# Design review: a nanobody against a bacterial DUF2442 domain-containing protein

Target, a bacterial DUF2442 domain-containing protein: MNHPIYQVRAVEIVEPYTLRVRFTDNTEQVVYLKPVLAGELYGPLLDLKLFNQVAVDSEIRTVVWPNGADFDPATLHDWPQHKDAFAARAREWERISA

Starting nanobody, numbered sequentially rather than by an antibody scheme: DVQLVESGGGLVQPGGSLRLSCAASGFTFSLYSMGWFRQAPGKEREFIGAIHRKLGTTYYAVSEKGRFTISRDNSKNTLYLQMNSLRPEDTAVYYCAAKLGFQEVLLLGLPGGYWGQGTLVTVSS

Predicted complex (target, then binder):
Amino acid sequence: MNHPIYQVRAVEIVEPYTLRVRFTDNTEQVVYLKPVLAGELYGPLLDLKLFNQVAVDSEIRTVVWPNGADFDPATLHDWPQHKDAFAARAREWERISA
Amino acid sequence: DVQLVESGGGLVQPGGSLRLSCAASGFTFSLYSMGWFRQAPGKEREFIGAIHRKLGTTYYAVSEKGRFTISRDNSKNTLYLQMNSLRPEDTAVYYCAAKLGFQEVLLLGLPGGYWGQGTLVTVSS
């Protein structure tokens, strides 16, 4: 129903594992992602050579890494409200993944 | 505008098989990662498995490994769950869900995802 649609316009790396994400509505968020980099798809991003290849994919309008890892724009926009839950679930996701 | 509609639920005998469908509309299906969840009465919603938007790679909860298969058909905007060797413990309402982020499919207790209304599966003799 009232599901905000955010789109990422730009991303830059401001510190290791730390992105500044700018949205098309002129807001921005800084996200520290290391605690959520677990599992088969997201764990490889602990290698900064791969992490630093993040880009905005113009089709899905969010951040994507070359291995296919991504994040929903709404999650990034509201990162402070989600970061602890994501970190906790990343440990569970590692256990769940086959 | 956005809809996810599960179907295919029903009554099935232990040991039986059932295929659930999730028909999607109102968004570009091929750009979204998808997942299946279930909720038995009095229990928390439980992750079953997910399929990546582009890679087609599937991930399953360990407890469901080998019995359930997730697939998608982008030409029909439909996600599928094939369930084999069903047990009474599989009785639940089954939900599909969609988000742009794959990790968020695994964590769909958060705002911003799309959910279907659910389809009831009852496994009973």

All structures and binding effects here were predicted rather than measured, and experiments might show otherwise.

## p.Lys99Ser

The CDR3 mutation p.Lys99Ser was predicted to be strongly advantageous relative to the starting design. The binder's lysine had rested against target Asp72, whereas serine formed a hydrogen bond with it. Further along the loop, binder Leu106 gained contact with target Tyr42 and binder Leu107 with target Ala90 and Trp93, while binder Leu110 left target Phe86.

Although lysine looks like the natural partner for an aspartate, a short hydroxyl side chain probably fitted this space better. The mutant became the parent sequence.

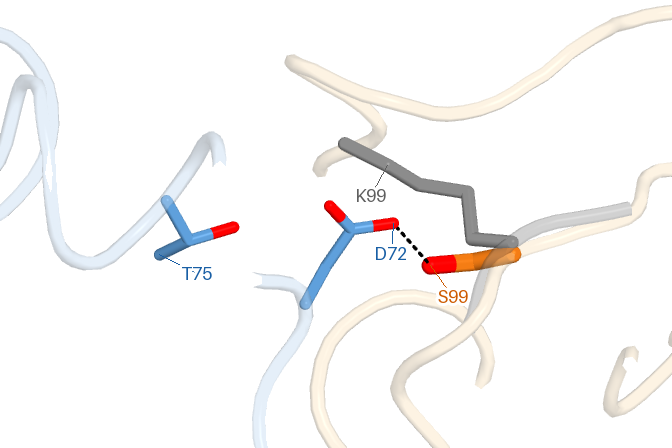
The p.Lys99Ser site, with the old side chain in gray, the new one in orange, and target Asp72 and Thr75 in blue. Only one of the repeated predictions is pictured each time, with dashes for its possible hydrogen bonds; the discussion ignores those that don't recur across predictions.

## p.Phe102Ile

Also in CDR3, p.Phe102Ile was predicted to be advantageous. Phenylalanine had lain against target Leu41, and isoleucine reached both Leu41 and its neighbor Tyr42 while keeping the backbone hydrogen bond to target Asp70. The compact aliphatic group may have suited this hydrophobic patch better than a flat ring, even though binder Tyr59 lost contact with target Glu40 and binder Tyr114 lost a hydrogen bond to target His3. The mutation was carried forward.

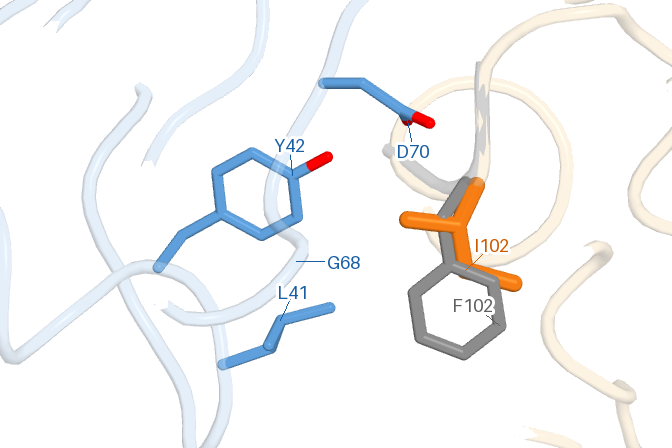
Close-up of p.Phe102Ile with target Leu41, Tyr42, Gly68 and Asp70.

## p.Ser99Asp

The p.Ser99Asp mutation was predicted to be severely damaging. It replaced serine's hydrogen bond to target Asp72 with a close approach between negative charges, and the backbone of binder Leu100 also lost its hydrogen bond to that aspartate. Repulsion between the carboxylates was the likely cause. The parent sequence kept Ser99.

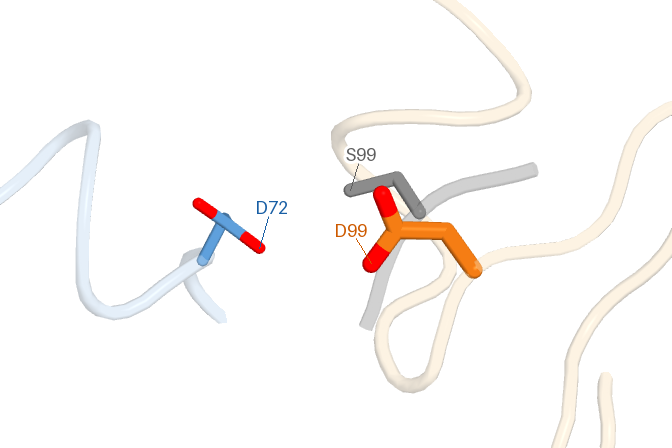
Close-up of p.Ser99Asp with target Asp72.

## p.Gly109Leu

Adding a side chain in CDR3 through p.Gly109Leu was predicted to be advantageous. Glycine had only grazed target Phe86, but leucine settled against Ala85, Phe86 and Arg89 on a target helix. Covering this surface probably buried more nonpolar area, since even arginine offers a hydrocarbon stem.

There were apparent costs: binder Arg45 came near the similarly charged target Arg89, binder Val62 left target Ile96 and Ala98, and binder Glu104 lost packing against target Thr75. The mutation joined the parent sequence.

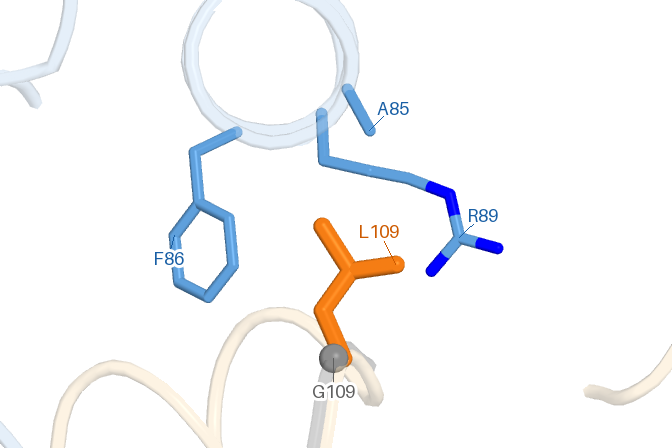
The p.Gly109Leu site with target Ala85, Phe86 and Arg89.

## p.Glu104His

For p.Glu104His in CDR3, the predicted effect was severely damaging. Glutamate had sat against target Phe71, Asp72 and Phe86, hydrogen bonding to target Thr75 and the Asp72 backbone. Histidine touched and hydrogen bonded to Asp72 alone.

The binder shifted, its Ser99 lost the bond to target Asp72, and its Arg53 switched salt-bridge partners from target Asp70 to Asp57. Histidine apparently could not reproduce the carboxylate's arrangement of hydrogen-bond acceptors, and Glu104 was retained.

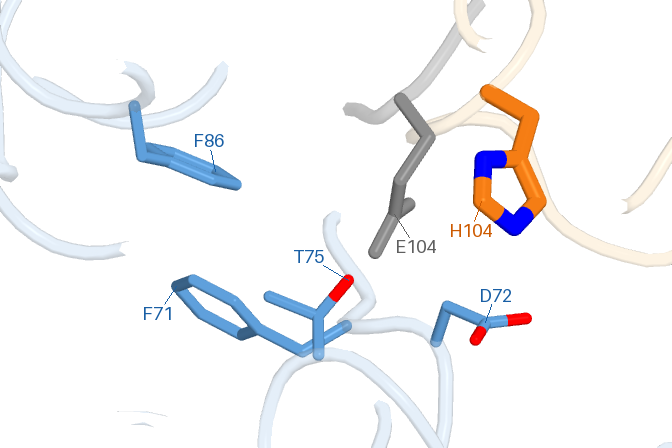
Close-up of p.Glu104His with target Phe71, Asp72, Thr75 and Phe86.

## p.Arg53His

In CDR2, p.Arg53His was predicted to be tolerated, performing about as well as the parent sequence. Histidine preserved the contact with target Ile60 but gave up the salt bridge to target Asp70. A new salt bridge between binder Lys54 and target Asp57 may have compensated, along with contact between binder Tyr59 and target Glu40. The mutation was not adopted.

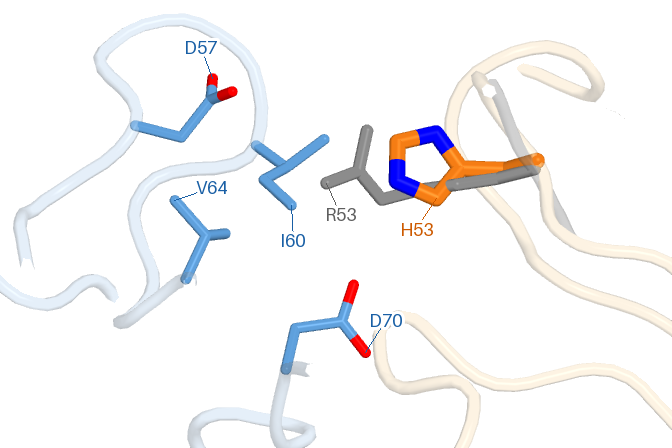
The p.Arg53His site with target Asp57, Ile60, Val64 and Asp70.

## p.Gly101Asp

The CDR3 mutation p.Gly101Asp was predicted to be severely damaging. Glycine had made only light contact with target Asp70, Phe71 and Asp72. The mutant could not be placed reliably on the target, so there were no new contacts to interpret. Crowding and repulsion beside the target's aspartates were plausible causes, and glycine stayed.

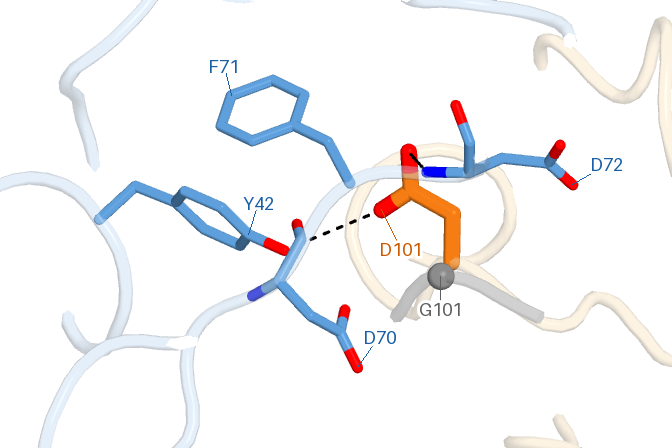
Close-up of p.Gly101Asp with target Tyr42, Asp70, Phe71 and Asp72.

## p.Gly113Ala

Near the end of CDR3, p.Gly113Ala was predicted to be severely damaging. The glycine backbone had hydrogen bonded to target His3, which alanine scarcely reached. The binder moved, separating its Arg53 from target Ile60 and breaking the bond from its Ser99 to target Asp72. New contacts, including binder Val105 against target Trp93, did not make up the difference. The loop may have needed a backbone shape that favors glycine, so the added methyl group could have mattered despite its size. The parent sequence was unchanged.

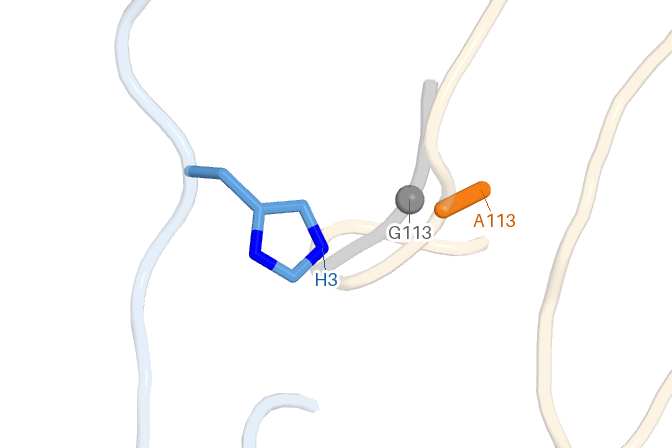
The p.Gly113Ala site with target His3.

## p.Leu108Gly

Removing a CDR3 side chain through p.Leu108Gly was predicted to be tolerated, with no clear gain or loss. Leucine had merely brushed target Arg89, and glycine made no consistent contact. Elsewhere, the backbone of binder Val2 gained a hydrogen bond to target Asn2, and binder Tyr114 left target Met1. The leucine seemed to contribute little to the interface, but it remained in the parent sequence.

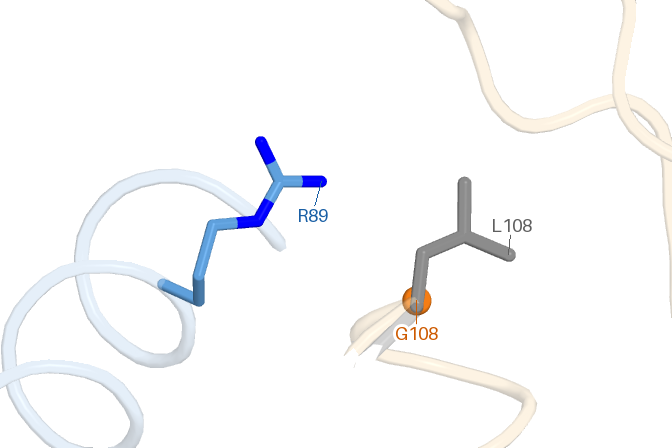
Close-up of p.Leu108Gly with target Arg89.

## p.Ile102Leu

The isomer swap p.Ile102Leu was predicted to be tolerated, roughly matching the parent sequence. Leucine held the backbone hydrogen bond to target Asp70 but lost the packing against target Leu41 and Tyr42, while binder Tyr59 gained contact with target Trp93. This suggested that isoleucine's particular contacts were dispensable when another aliphatic residue of the same size took its place. Ile102 was kept.

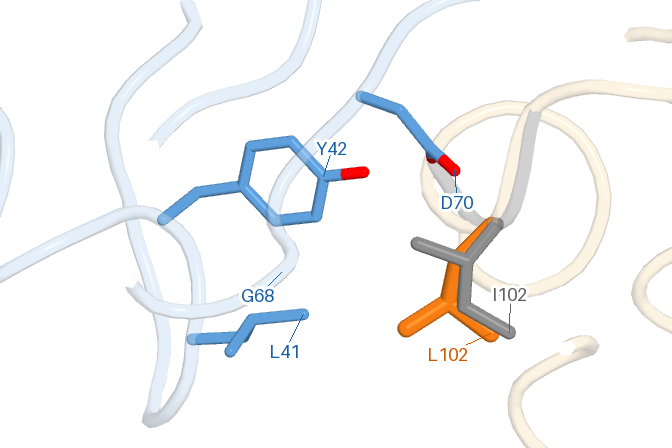
The p.Ile102Leu site with target Leu41, Tyr42, Gly68 and Asp70.

## p.Gln103Phe

In CDR3, p.Gln103Phe was predicted to be tolerated, without a net benefit. Glutamine had hydrogen bonded to the backbone of target Val36 and nestled among target Tyr42, Phe71 and Phe86. Phenylalanine lost that bond, kept the aromatic neighbors and the backbone bond to Tyr42, and added packing against target Val36 and Trp93. Binder Val62 also gained contacts with target Arg95 and Ile96. The extra contacts may have balanced the lost polar one, and the mutant was set aside.

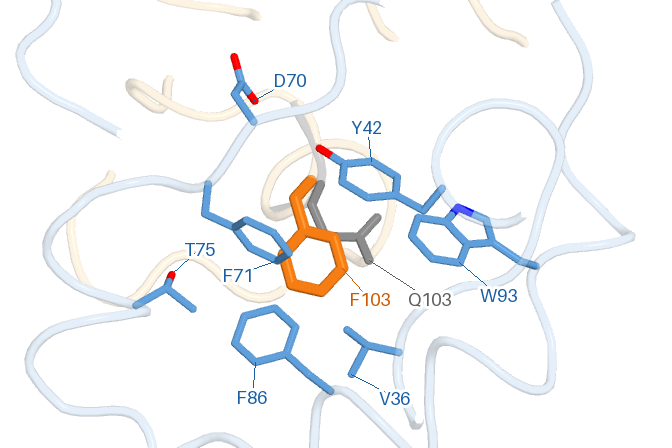
Close-up of p.Gln103Phe with target Val36, Tyr42, Asp70, Phe71, Thr75, Phe86 and Trp93.

## p.Gln103Leu

At the same position, p.Gln103Leu was predicted to be tolerated and essentially neutral. Leucine likewise traded the hydrogen bond to target Val36 for nonpolar contact, retaining target Tyr42, Phe71 and Phe86 as neighbors and the backbone bond to Tyr42. This largely aromatic pocket appeared to accept either glutamine or a hydrophobic filler. The parent sequence kept glutamine.

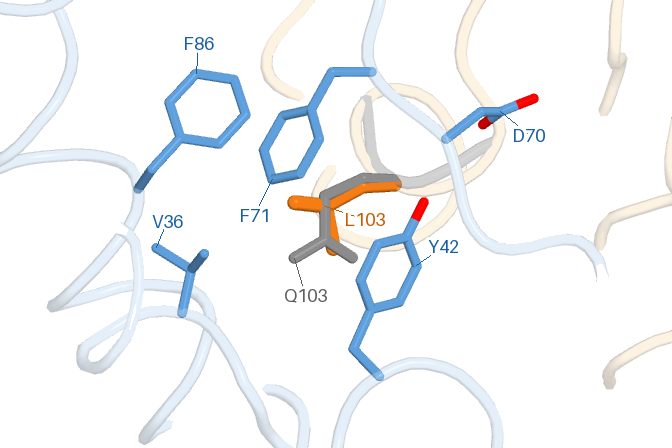
The p.Gln103Leu site with target Val36, Tyr42, Asp70, Phe71 and Phe86.

## p.Leu31Phe

The CDR1 mutation p.Leu31Phe was predicted to be tolerated, making little difference. Leucine and phenylalanine both leaned on Glu59 and Ile60 in a target loop. The larger ring found no additional partner, which probably explained the lack of benefit, and it was not carried forward.

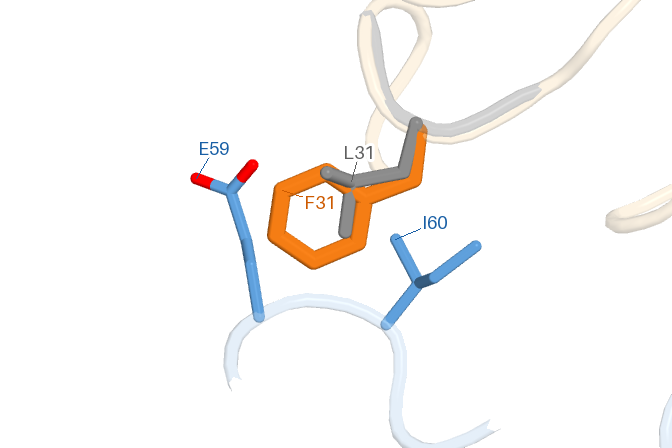
Close-up of p.Leu31Phe with target Glu59 and Ile60.

## p.Leu31Tyr

With p.Leu31Tyr, the prediction was again for a tolerated, neutral change. Tyrosine met target Glu59 and Ile60 as leucine had, and its hydroxyl added no hydrogen bond to the target. Binder Arg53 gained a salt bridge to target Asp57, while binder Leu106 lost contact with target Trp93. The site seemed indifferent among these bulky side chains, and leucine stayed.

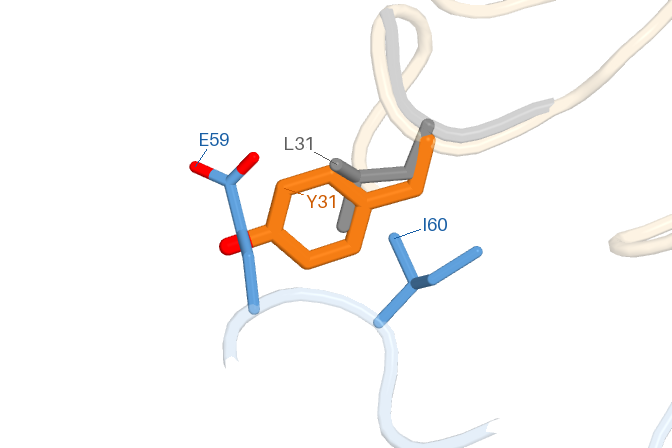
The p.Leu31Tyr site with target Glu59 and Ile60.

## p.Gly101Tyr

The p.Gly101Tyr mutation was predicted to be damaging. Where glycine had hardly engaged the target, tyrosine pressed against target Ile60, Thr62, Asp72 and Pro73, but the binder was displaced. Its Arg53 exchanged the salt bridge with target Asp70 for ones with target Asp57 and Glu59, and its Ser99 lost the bond to target Asp72. Making room for the ring probably cost more than the new packing returned. The mutation was dropped.

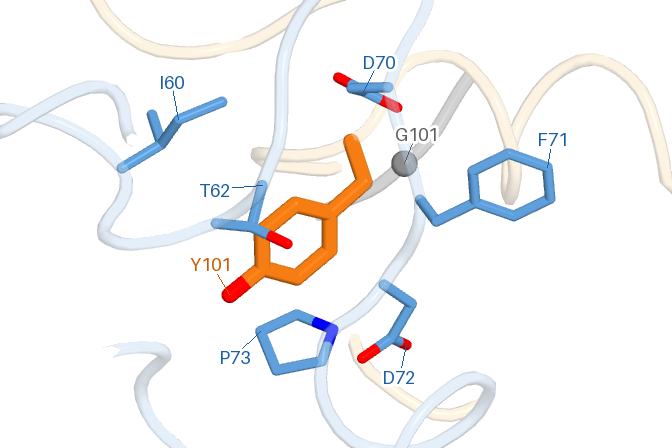
Close-up of p.Gly101Tyr with target Ile60, Thr62, Asp70, Phe71, Asp72 and Pro73.

## p.Gly101Asn

Introducing an amide through p.Gly101Asn was predicted to be severely damaging. Asparagine lay against target Asp70 and Asp72, and the binder again moved, breaking the links from its Arg53 and Ser99 to those respective aspartates. Because acidic, neutral polar and aromatic replacements all did harm, charge alone could not explain the preference for glycine. Limited space or backbone geometry was more likely, although the contacts did not show why tyrosine did the least harm. Gly101 was retained.

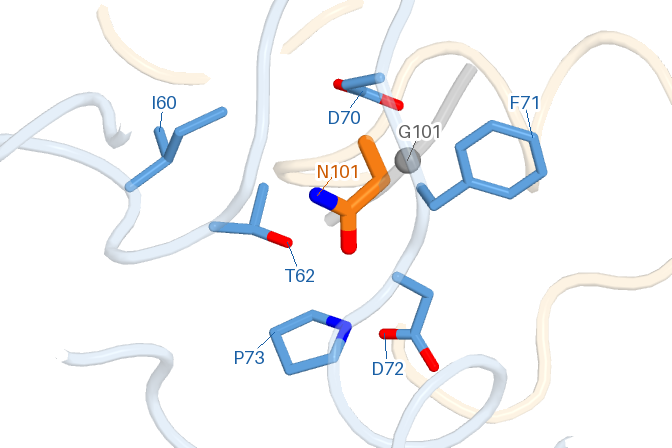
The p.Gly101Asn site with target Ile60, Thr62, Asp70, Phe71, Asp72 and Pro73.

## p.Ile102Trp

The effect of p.Ile102Trp was predicted to be damaging. Tryptophan preserved the contacts with target Leu41 and Tyr42 and the backbone bond to target Asp70. However, binder Gln103 lost contact with target Phe71 and Phe86, and binder Tyr59 moved from target Leu41 to Trp93. The bulky indole may have disturbed its neighbors, consistent with phenylalanine also faring worse than isoleucine. The parent sequence stood.

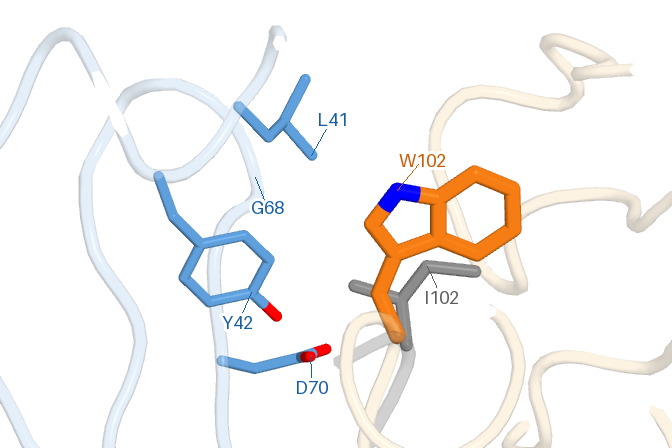
Close-up of p.Ile102Trp with target Leu41, Tyr42, Gly68 and Asp70.

## p.Gly113Ile

The p.Gly113Ile mutation was predicted to be severely damaging. The contacts did not explain this: the backbone hydrogen bond to target His3 survived, and the like-charge approach of binder Arg45 to target Arg89 even disappeared. Together with the alanine mutant, the result suggested a conformational need for glycine, which was kept.

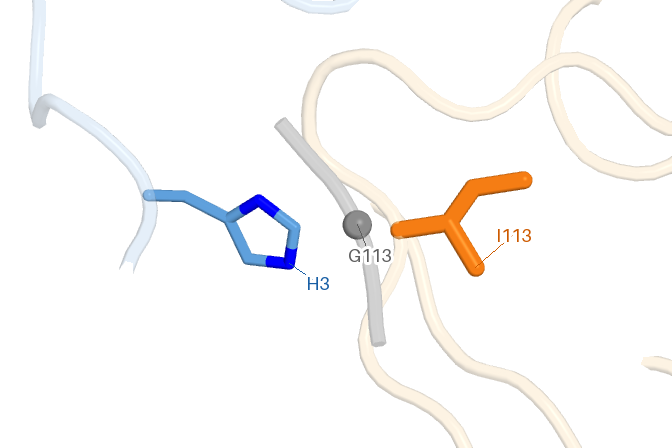
The p.Gly113Ile site with target His3.

## p.Gly112Phe

At the adjacent position, p.Gly112Phe was predicted to be damaging. Glycine's backbone hydrogen bond to target His3 gave way to packing against target Pro4, Ala74, Thr75, Asp78 and His82. Meanwhile, binder Ser99 and Leu100 both lost their hydrogen bonds to target Asp72. The added surface apparently did not repay the disrupted polar interactions, and the mutation was not adopted.

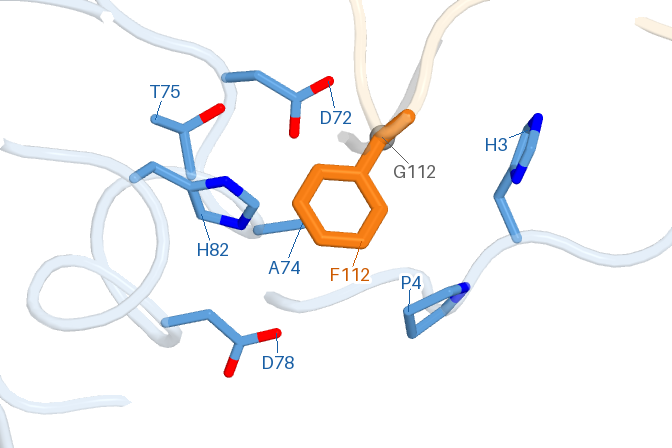
Close-up of p.Gly112Phe with target His3, Pro4, Asp72, Ala74, Thr75, Asp78 and His82.

## p.Lys99Ser/p.Phe102Ile/p.Gly109Leu

The best design in the series carried p.Lys99Ser/p.Phe102Ile/p.Gly109Leu. This combination was predicted to be strongly advantageous over the starting nanobody, and its interface was modelled with confidence.

Final sequence: DVQLVESGGGLVQPGGSLRLSCAASGFTFSLYSMGWFRQAPGKEREFIGAIHRKLGTTYYAVSEKGRFTISRDNSKNTLYLQMNSLRPEDTAVYYCAASLGIQEVLLLLLPGGYWGQGTLVTVSS

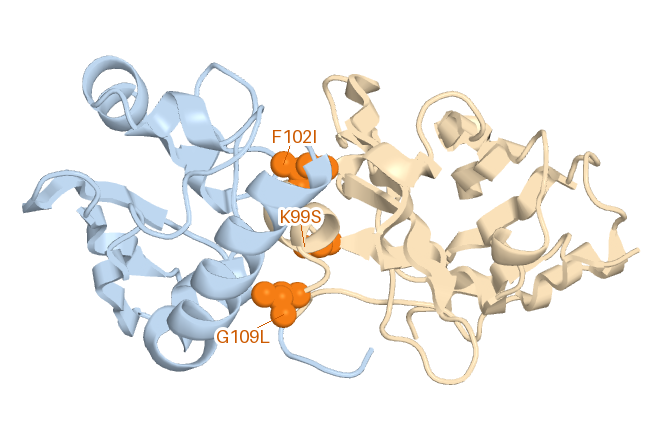
The whole final complex, with the target in pale blue, the binder in pale orange and the side chains that differ from the start as orange spheres.

## What the predictions favored for this target

CDR3 carried most of the modelled interface. At its polar center, the predictions favored a small hydrogen-bonding residue at binder position 99, with serine and the Leu100 backbone both engaging target Asp72. They also favored binder Glu104, which bonded to target Thr75 and the Asp72 backbone. Around this center, they preferred a medium aliphatic side chain at binder position 102, near target Leu41 and Tyr42, and leucine at 109 against the helix bearing target Phe86. Glycine was preferred to every replacement tried at binder positions 101, 112 and 113.

Other binder positions offered latitude without a predicted gain: leucine, phenylalanine or tyrosine at 31, arginine or histidine at 53, glutamine, leucine or phenylalanine at 103, and leucine or glycine at 108.

The predictions argued against aspartate at binder positions 99 and 101, lysine at 99, aromatic rings at 102 and histidine at 104. They also disfavored added bulk that gained contacts at the expense of the hydrogen bonds around target Asp72.